# Nanobody substitutions against a deazaflavin-dependent oxidoreductase

The target is a bacterial nitroreductase family deazaflavin-dependent oxidoreductase.

Target sequence: MPVRAMAAGSGRDHSAGLRSAAMTNESSQESSQKGLSQKVEMEWETPSHDQIIEISRGHVMGMEMSDDDAVWCVAGMHHVLLHTIGRRSGDEHKVALPFWRDADGHRIVVGSFAGSTSDPSWVLNLRNREANPRVKVRIQGGMFWSEHVVLDGGPERDALWAALLEDRAWYADYQAKTDRVIPLVRLAETEAITD

Starting nanobody, numbered sequentially along the chain: QVQLVESGGGLVQPGGSLRLSCAASGFSIRGYFMIWVRQAPGKGPEWIAYIFFKVYFIRDDSTKGRFTISRDNAKNTLYLQMTSLKPEDTALYYCARVDLYANPKLYRGPGTQVTVSS

Co-folded model of the target and the binder:
């Protein structure tokens, strides 16, 4: 039941030293009988916005270096790497997002931002159709242009939301935390990018 | 049952080294962002390092290059190597799994105490 909503931050010129390298050799593991997959209530705390930004950057770095399932299927959900043009800066921004497939097989990404009172920056960028008439979407092993559709409300959005909740019920908890209507975005494969 | 159990803390003199371990069960650490957090007495939690796949971060402004994060996927164990320890490193150290489901959450173990005393 994974849900992903991470804000893509502007400018990432952190002064902290970063070490990005292959640091652990992955050993072969004999398949083992796993117990039932289940959610267990452990002690928890809320990460800061800066920590969320750092995690998002790390995910993007992994996606840009590898097509490994560990990067593209996080917490049991497949992800896209969405590129947007910043509505104020004009700079390219990247965000890793889990997607859900509707009944017709279309990729849907959710602007839940973990139930925040504001929409994530990537949604705001997508609404700027002048800067983002289409967007580049990277998937595991491919890339395409999308003439994306932002579904901010209305019967189509509500029908998709209801179907999403049948599969991923935790999105109802996000909606309960905010009075905004959480937008859905369809990322249709408009044109493959073969380079 | 999903669990995280830290070990390897203790009392150490300034300049010493410790290697903390975080044994995970009930899930594979390879598929998650895993982090080390510390909390000194009377202070808020401080996120100090994370690892995801072959990518890692270490917060250098507070650790000044003295800490290294790693993992062993076959043992399902996360590590924090600490060197040149200082009294200000005294804290409860815990590992956490990042879940971004209902709300962004860091699900943590009970922690292991590190005390650096001259």
């Amino acid at each position: 039941m994974p849900v992903r909503a991470m804000a893509a931050g502007s400018g990432r010129d952190h002064s902290a030293g970063l070490r990005s390298a292959a640091m652990t050799n992955e050993s072969s593991q004999e398949s083992s009988q796993k117990g039932l997959s289940q959610k267990v209530e452990m002690e928890w705390e809320t990460p800061s916005h800066d920590q969320i930004i750092e995690i998002s950057r790390g995910h993007v770095m992994g996606m840009e270096m590898s097509d490994d399932d560990a990067v593209w299927c996080v917490a049991g959900m497949h992800h896209v790497l969405l590129h947007t043009i910043g509505r104020r800066s004009g700079d390219e921004h990247k965000v890793a997002l889990p997607f859900w497939r509707d009944a017709d097989g279309h990729r849907i990404v959710v602007g839940s931002f973990a139930g925040s009172t504001s929409d994530p920056s990537w949604v705001l960028n997508l609404r700027n159709r002048e800067a983002n008439p289409r967007v580049k979407v990277r998937i595991q092993g491919g890339m395409f242009w999308s003439e994306h559709v932002v579904l901010d409300g209305g019967p189509e959005r509500d029908a998709l939301w209801a179907a999403l909740l049948e599969d991923r019920a935790w999105y109802a908890d996000y909606q309960a935390k905010t009075d905004r209507v959480i937008p859905l975005v369809r990322l249709a494969e408009t044109e493959a990018i073969t380079d | 049952q999903v669990q995280l159990v830290e070990s390897g803390g203790g009392l150490v003199q300034p300049g010493g080294s410790l290697r903390l371990s975080c044994a995970a069960s009930g899930f594979s650490i390879r598929g998650y962002f895993m982090i080390w957090v510390r909390q000194a007495p009377g202070k808020g939690p401080e996120w100090i390092a994370y690892i995801f796949f072959k990518v890692y971060f270490i917060r250098d402004d507070s650790t000044k290059g003295r800490f290294t994060i790693s993992r062993d996927n076959a043992k399902n164990t996360l590590y924090l190597q600490m060197t040149s320890l200082k009294p200000e490193d005294t804290a409860l150290y815990y590992c956490a799994r990042v879940d971004l489901y209902a709300n962004p959450k860091l699900y943590r173990g009970p922690g292991t105490q590190v005390t650096v005393s001259s």

All structures and outcomes here are computed predictions, and none comes from an assay.

## CDR2 and CDR3 against the target's helices and loops

Design 1 changes Phe53 to Leu, Lys54 to Tyr and Phe57 to Glu in CDR2, and predicted affinity falls sharply. In the starting nanobody, Phe53 rests against target Ser66, Asp68 and Val71, Phe57 lies on target Glu54, and Lys54 has no consistent partner. The variant cannot be placed reliably, so repulsion between Glu57 and target Glu54 is only a plausible contributor. The start remains the incumbent, the best design so far.

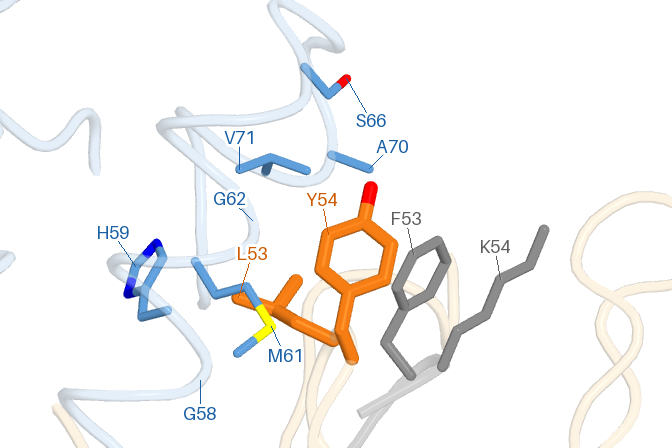
Phe53 to Leu and Lys54 to Tyr near target Ser66 and Val71, with old side chains gray, new ones orange and target residues blue. Only one of the repeated predictions is pictured each time, with dashes for its possible hydrogen bonds; a bond that most other predictions lack is treated as absent in the text.

Design 2, with Phe52 to Asp, Phe53 to Tyr and, in CDR3, Tyr101 to Met, is a much poorer predicted binder. The incumbent's Phe52 covers target His59, Val71 and Val74, while its Tyr101 meets target Ala75 and Met77. No dependable complex emerges, though burying a carboxylate against two valines would probably be costly.

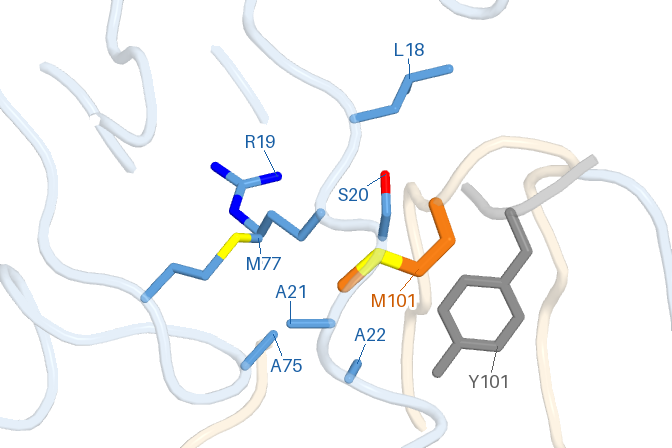
Tyr101 to Met, with target Ala75 and Met77.

Design 3 combines Phe53 to Tyr with Asn103 to Met and Leu106 to Lys in CDR3, leaving predicted affinity about the same. Tyr53 hydrogen-bonds to target Ser66, and Met103 reaches target Trp170. Lys106, however, gives up leucine's backbone hydrogen bond to target Glu45 and its packing against Glu45 and Pro47. Gains and losses may cancel, and the incumbent stays.

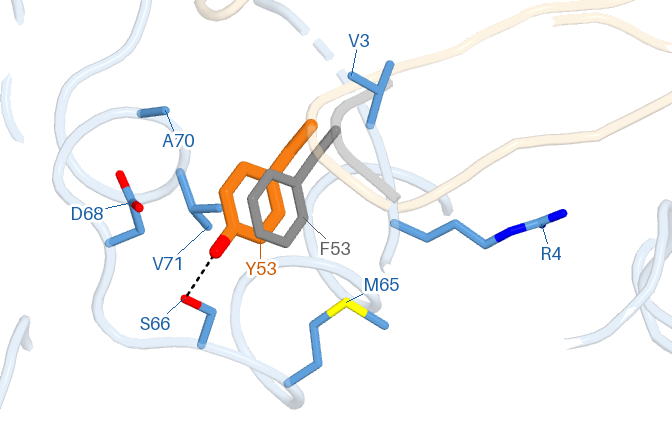
Phe53 to Tyr beside target Ser66, Asp68, Ala70 and Val71.

In design 4, Tyr101 to Trp and Pro104 to Tyr are together predicted to weaken binding. Trp101 still meets target Ala75 and Met77, but its backbone hydrogen bond moves from target Tyr174 to Trp170. Tyr104 adds contact with target Ile52. The bulkier rings may push the nanobody out of position, since framework Arg108 loses its salt bridge to target Glu43.

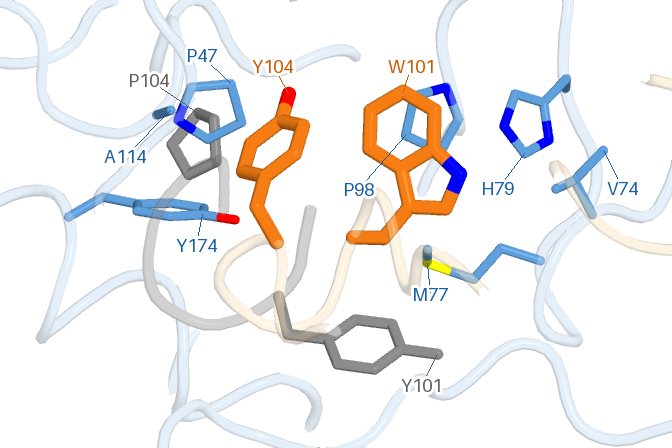
Tyr101 to Trp and Pro104 to Tyr, with target Pro47, Met77 and Tyr174.

Design 5 makes Gly31 to Ser in CDR1, plus Phe53 to Asn and Tyr56 to Asp in CDR2, and the modelled interaction gets weaker. Asn53 keeps target Val71 but loses Ser66 and Asp68. Positions 31 and 56 make little or no contact before or after, and the nanobody shifts, so the cause is unclear.

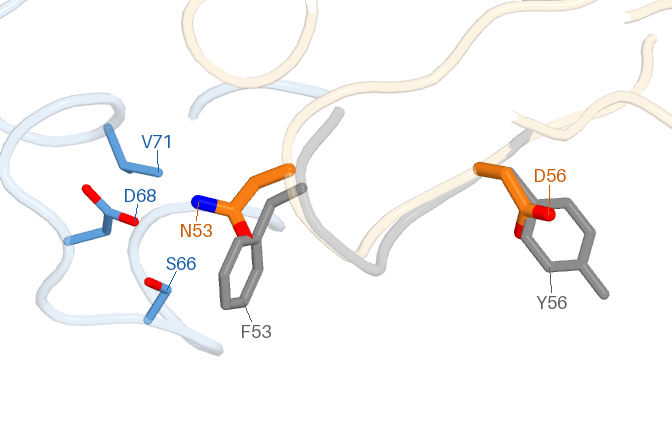
Phe53 to Asn and Tyr56 to Asp with target Ser66, Asp68 and Val71, the old binder overlaid on the new pose.

Design 6 carries Val55 to Asn, Tyr101 to Leu and Asn103 to Leu, and its predicted affinity is far lower. The incumbent's Val55 sits against target Gly58, Met61 and Met65, a patch that seems ill suited to an amide, while its Asn103 only grazes the target. Losing the Tyr101 ring may also matter, but the variant's placement is too uncertain to tell.

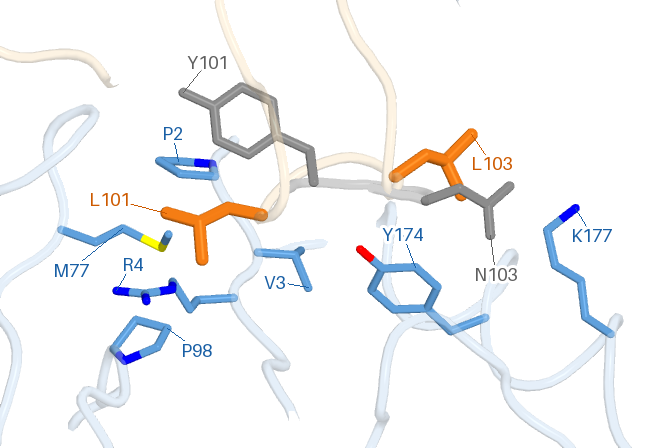
Tyr101 to Leu and Asn103 to Leu, overlaid on the earlier pose, with target Met77, Tyr174 and Lys177.

Design 7 pairs Phe52 to Leu with Ala102 to Phe and is a better predicted binder. Leu52 keeps target His59, Val71 and Val74, suggesting that this patch needs no aromatic ring. Phe102 trades a backbone hydrogen bond to target Tyr174 for packing against Met77 and Trp170. As the nanobody resettles, its Gly31 gains a backbone hydrogen bond with target Ala75, and its Trp47 and Tyr50 reach target Ile55. Both substitutions carry forward, their separate effects unknown.

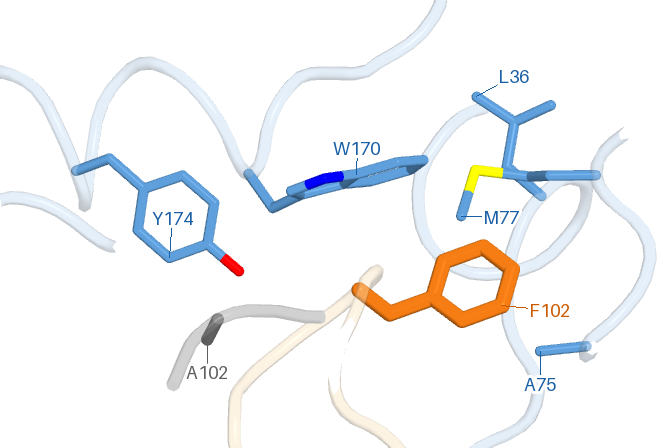
Ala102 to Phe near target Met77, Trp170 and Tyr174, the old binder overlaid on the new pose.

## Around target Pro47, Ile55 and Trp170

Design 8 adds Ile58 to Pro in CDR2 and Leu106 to Tyr, and the modelled interaction gets much weaker. Tyr106 keeps leucine's contacts and adds others, including a hydrogen bond to target Gln51. Yet framework Val2 and Leu4 leave target Met42, and framework Tyr94 loses its hydrogen bond to target Glu45. Pro58 loses isoleucine's faint contact with the target's N-terminus. Either proline's rigidity or tyrosine's bulk could drive the shift.

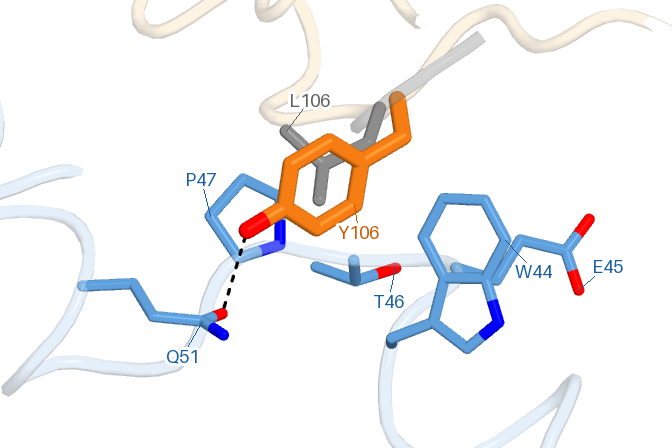
Leu106 to Tyr with target Trp44, Glu45, Pro47 and Gln51, the old binder overlaid on the new pose.

With Phe53 to Gly, Lys54 to Pro and Phe102 back to Ala, design 9 has higher predicted affinity. Gly53 gives up the ring's packing, but Pro54 picks up target Asp68 and keeps the backbone hydrogen bond that the incumbent's Lys54 makes with target Ala8. Ala102 still touches target Trp170 and regains the bond to Tyr174. Glycine followed by proline may favor a turn that fits this surface. This becomes the incumbent.

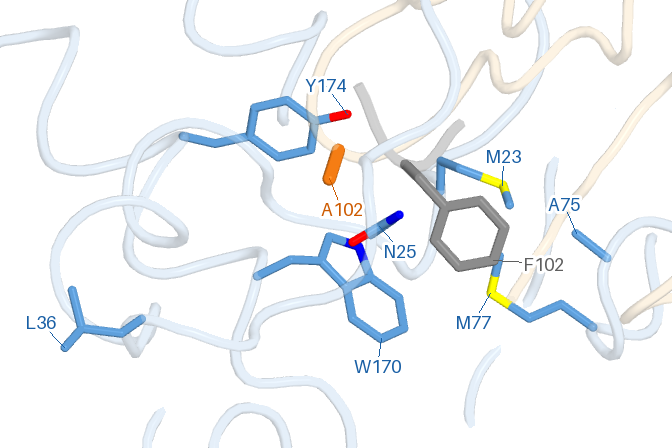
Phe102 to Ala, with target Met77, Trp170 and Tyr174.

Design 10 changes Val98 to Leu, Ala102 to Ser and Pro104 to Gly in CDR3, and predicted affinity rises. The incumbent's Val98 has no stable partner, whereas the longer Leu98 reaches target Ile55, as binder Ile35 now does too. Ser102 preserves alanine's contacts, and Gly104 largely releases target Pro47. Fuller burial of Ile55 is a reasonable explanation, although no substitution is tested alone. All three carry forward.

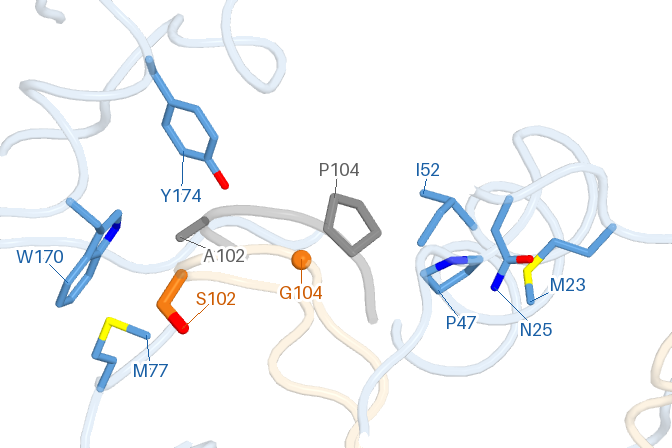
Ala102 to Ser and Pro104 to Gly, with target Pro47, Trp170 and Tyr174.

## The CDR2 turn and the target loop around Trp44

In design 11, Leu52 to Asn and CDR3's Leu100 to Val are predicted to weaken binding greatly. Asn52 hydrogen-bonds to the backbone of target Ala70 but abandons His59 and Val74. Val100 keeps target Ile52 and gains a backbone bond to Tyr174, yet both it and binder Ile35 lose target Ile55. The new hydrogen bonds apparently cannot repay the lost nonpolar contact.

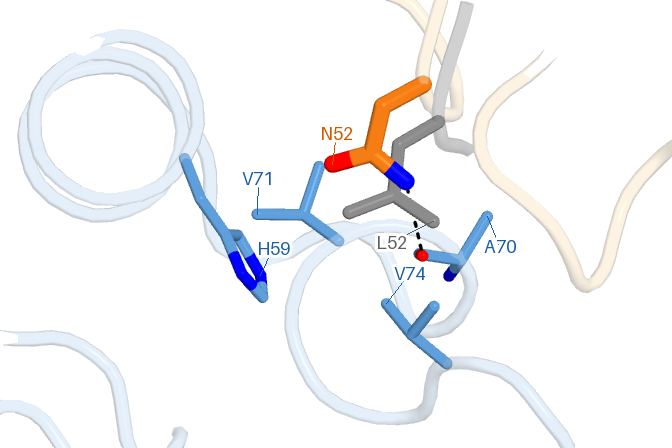
Leu52 to Asn among target His59, Ala70, Val71 and Val74.

Design 12, combining Gly31 to Ser, Pro54 to Glu and Tyr56 to Ser, is a far poorer predicted binder. Ser31 keeps the backbone bond to target Ala75. Binder Glu54 hydrogen-bonds to target Ser66 but brings its negative charge close to target Asp68, which probably repels it. Ser56 loses tyrosine's packing and backbone bond with target Met6, and binder Val2 and Leu4 slip off target Met42.

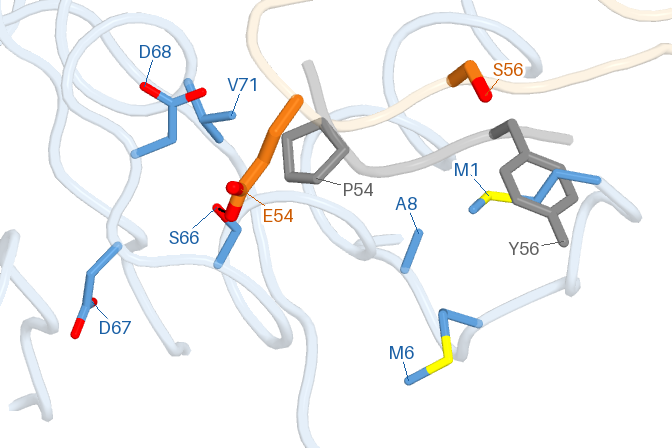
Pro54 to Glu and Tyr56 to Ser, with target Met6, Ala8, Ser66 and Asp68.

Design 13 makes Pro54 to Met, plus Lys105 to Glu and Tyr107 to Asn in CDR3, and predicted affinity falls steeply. Met54 loses the bond to target Ala8 and only brushes Asp68. The incumbent's Lys105 and Tyr107 both lie against target Trp44, with Tyr107 also covering target Met42, and neither replacement holds a contact. Shorter polar side chains presumably cover these residues poorly, and the framework settles differently against them.

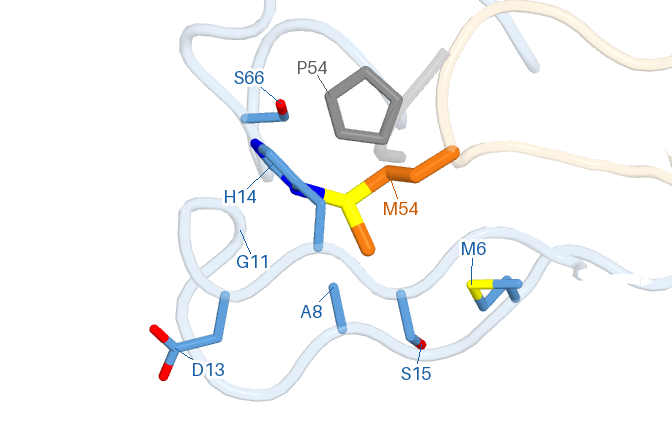
Pro54 to Met, with target Met6, Ala8 and Ser66.

With Pro54 to Leu, Gly104 to Ser and Leu106 to Phe in design 14, the modelled interaction gets far weaker. Leu54 retains proline's partners, and position 104 remains marginal. Phe106 keeps target Pro47 but loses both packing and the backbone bond at target Glu45, which also loses its hydrogen bond from binder Tyr94. Disruption along this target loop may account for the drop.

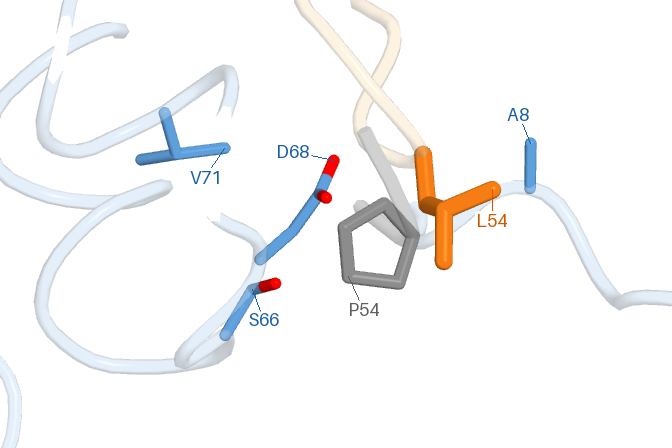
Pro54 to Leu beside target Ala8, Ser66 and Asp68.

Design 15 has Gly31 to Ser, Tyr56 to Ser and Asn103 to Thr, and predicted affinity is essentially unchanged. Ser31 and Ser56 preserve the backbone bonds to target Ala75 and Met6, respectively, and Thr103, like asparagine, only skims the target. Both serines also occur in design 12, so binder Glu54 looks the likelier culprit there. The incumbent stays.

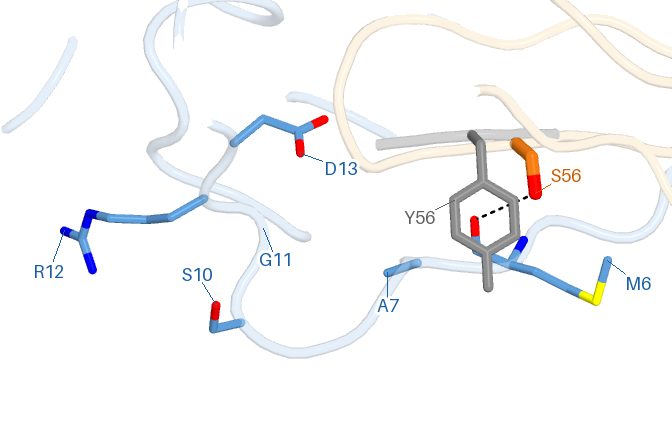
Tyr56 to Ser, with target Met6 and Ala7.

## The whole interface

Design 10 is the best overall and a far better predicted binder than the start, with a confidently modelled interface. It carries Phe52 to Leu, Phe53 to Gly, Lys54 to Pro, Val98 to Leu, Ala102 to Ser and Pro104 to Gly.

Its sequence: QVQLVESGGGLVQPGGSLRLSCAASGFSIRGYFMIWVRQAPGKGPEWIAYILGPVYFIRDDSTKGRFTISRDNAKNTLYLQMTSLKPEDTALYYCARLDLYSNGKLYRGPGTQVTVSS

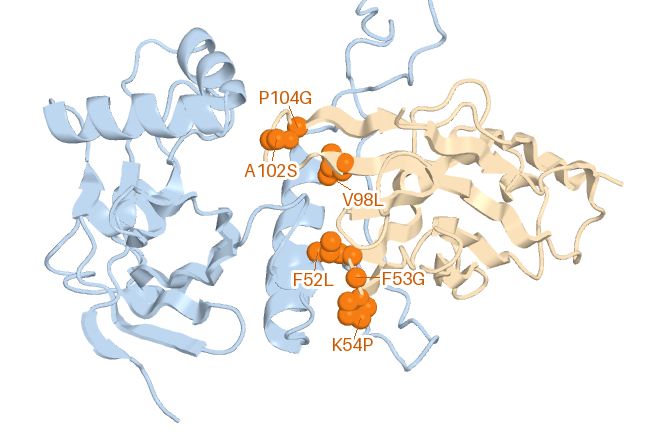
The final complex, with the target pale blue, the binder pale orange and side chains that differ from the start as orange spheres.

The predictions favor a hydrophobic cluster around target Ile55, supplied by binder Phe33, Ile35, Trp47, Tyr50, Leu98 and Leu100. Beside it, they favor a nonpolar residue at binder position 52 and tyrosine at 101, both against target His59 and Val74. Glycine and proline suit positions 53 and 54, while a small residue at 102 allows a backbone bond to target Tyr174. At positions 31 and 56, backbone bonds appear to matter more than side chains.

Along the target loop from Met42 to Pro47, the favored binder keeps Lys105 and Tyr107 against target Trp44, Leu106 and Tyr94 hydrogen-bonded to target Glu45, Arg108 paired with the loop's glutamates, and Val2 and Leu4 on target Met42.

Because substitutions come in groups, what to avoid is an inference. The predictions disfavor polar residues at binder position 52, acidic ones facing target Glu54 or Asp68, short polar ones at 105 and 107, and aromatic bulk at 106, even where new local contacts look attractive.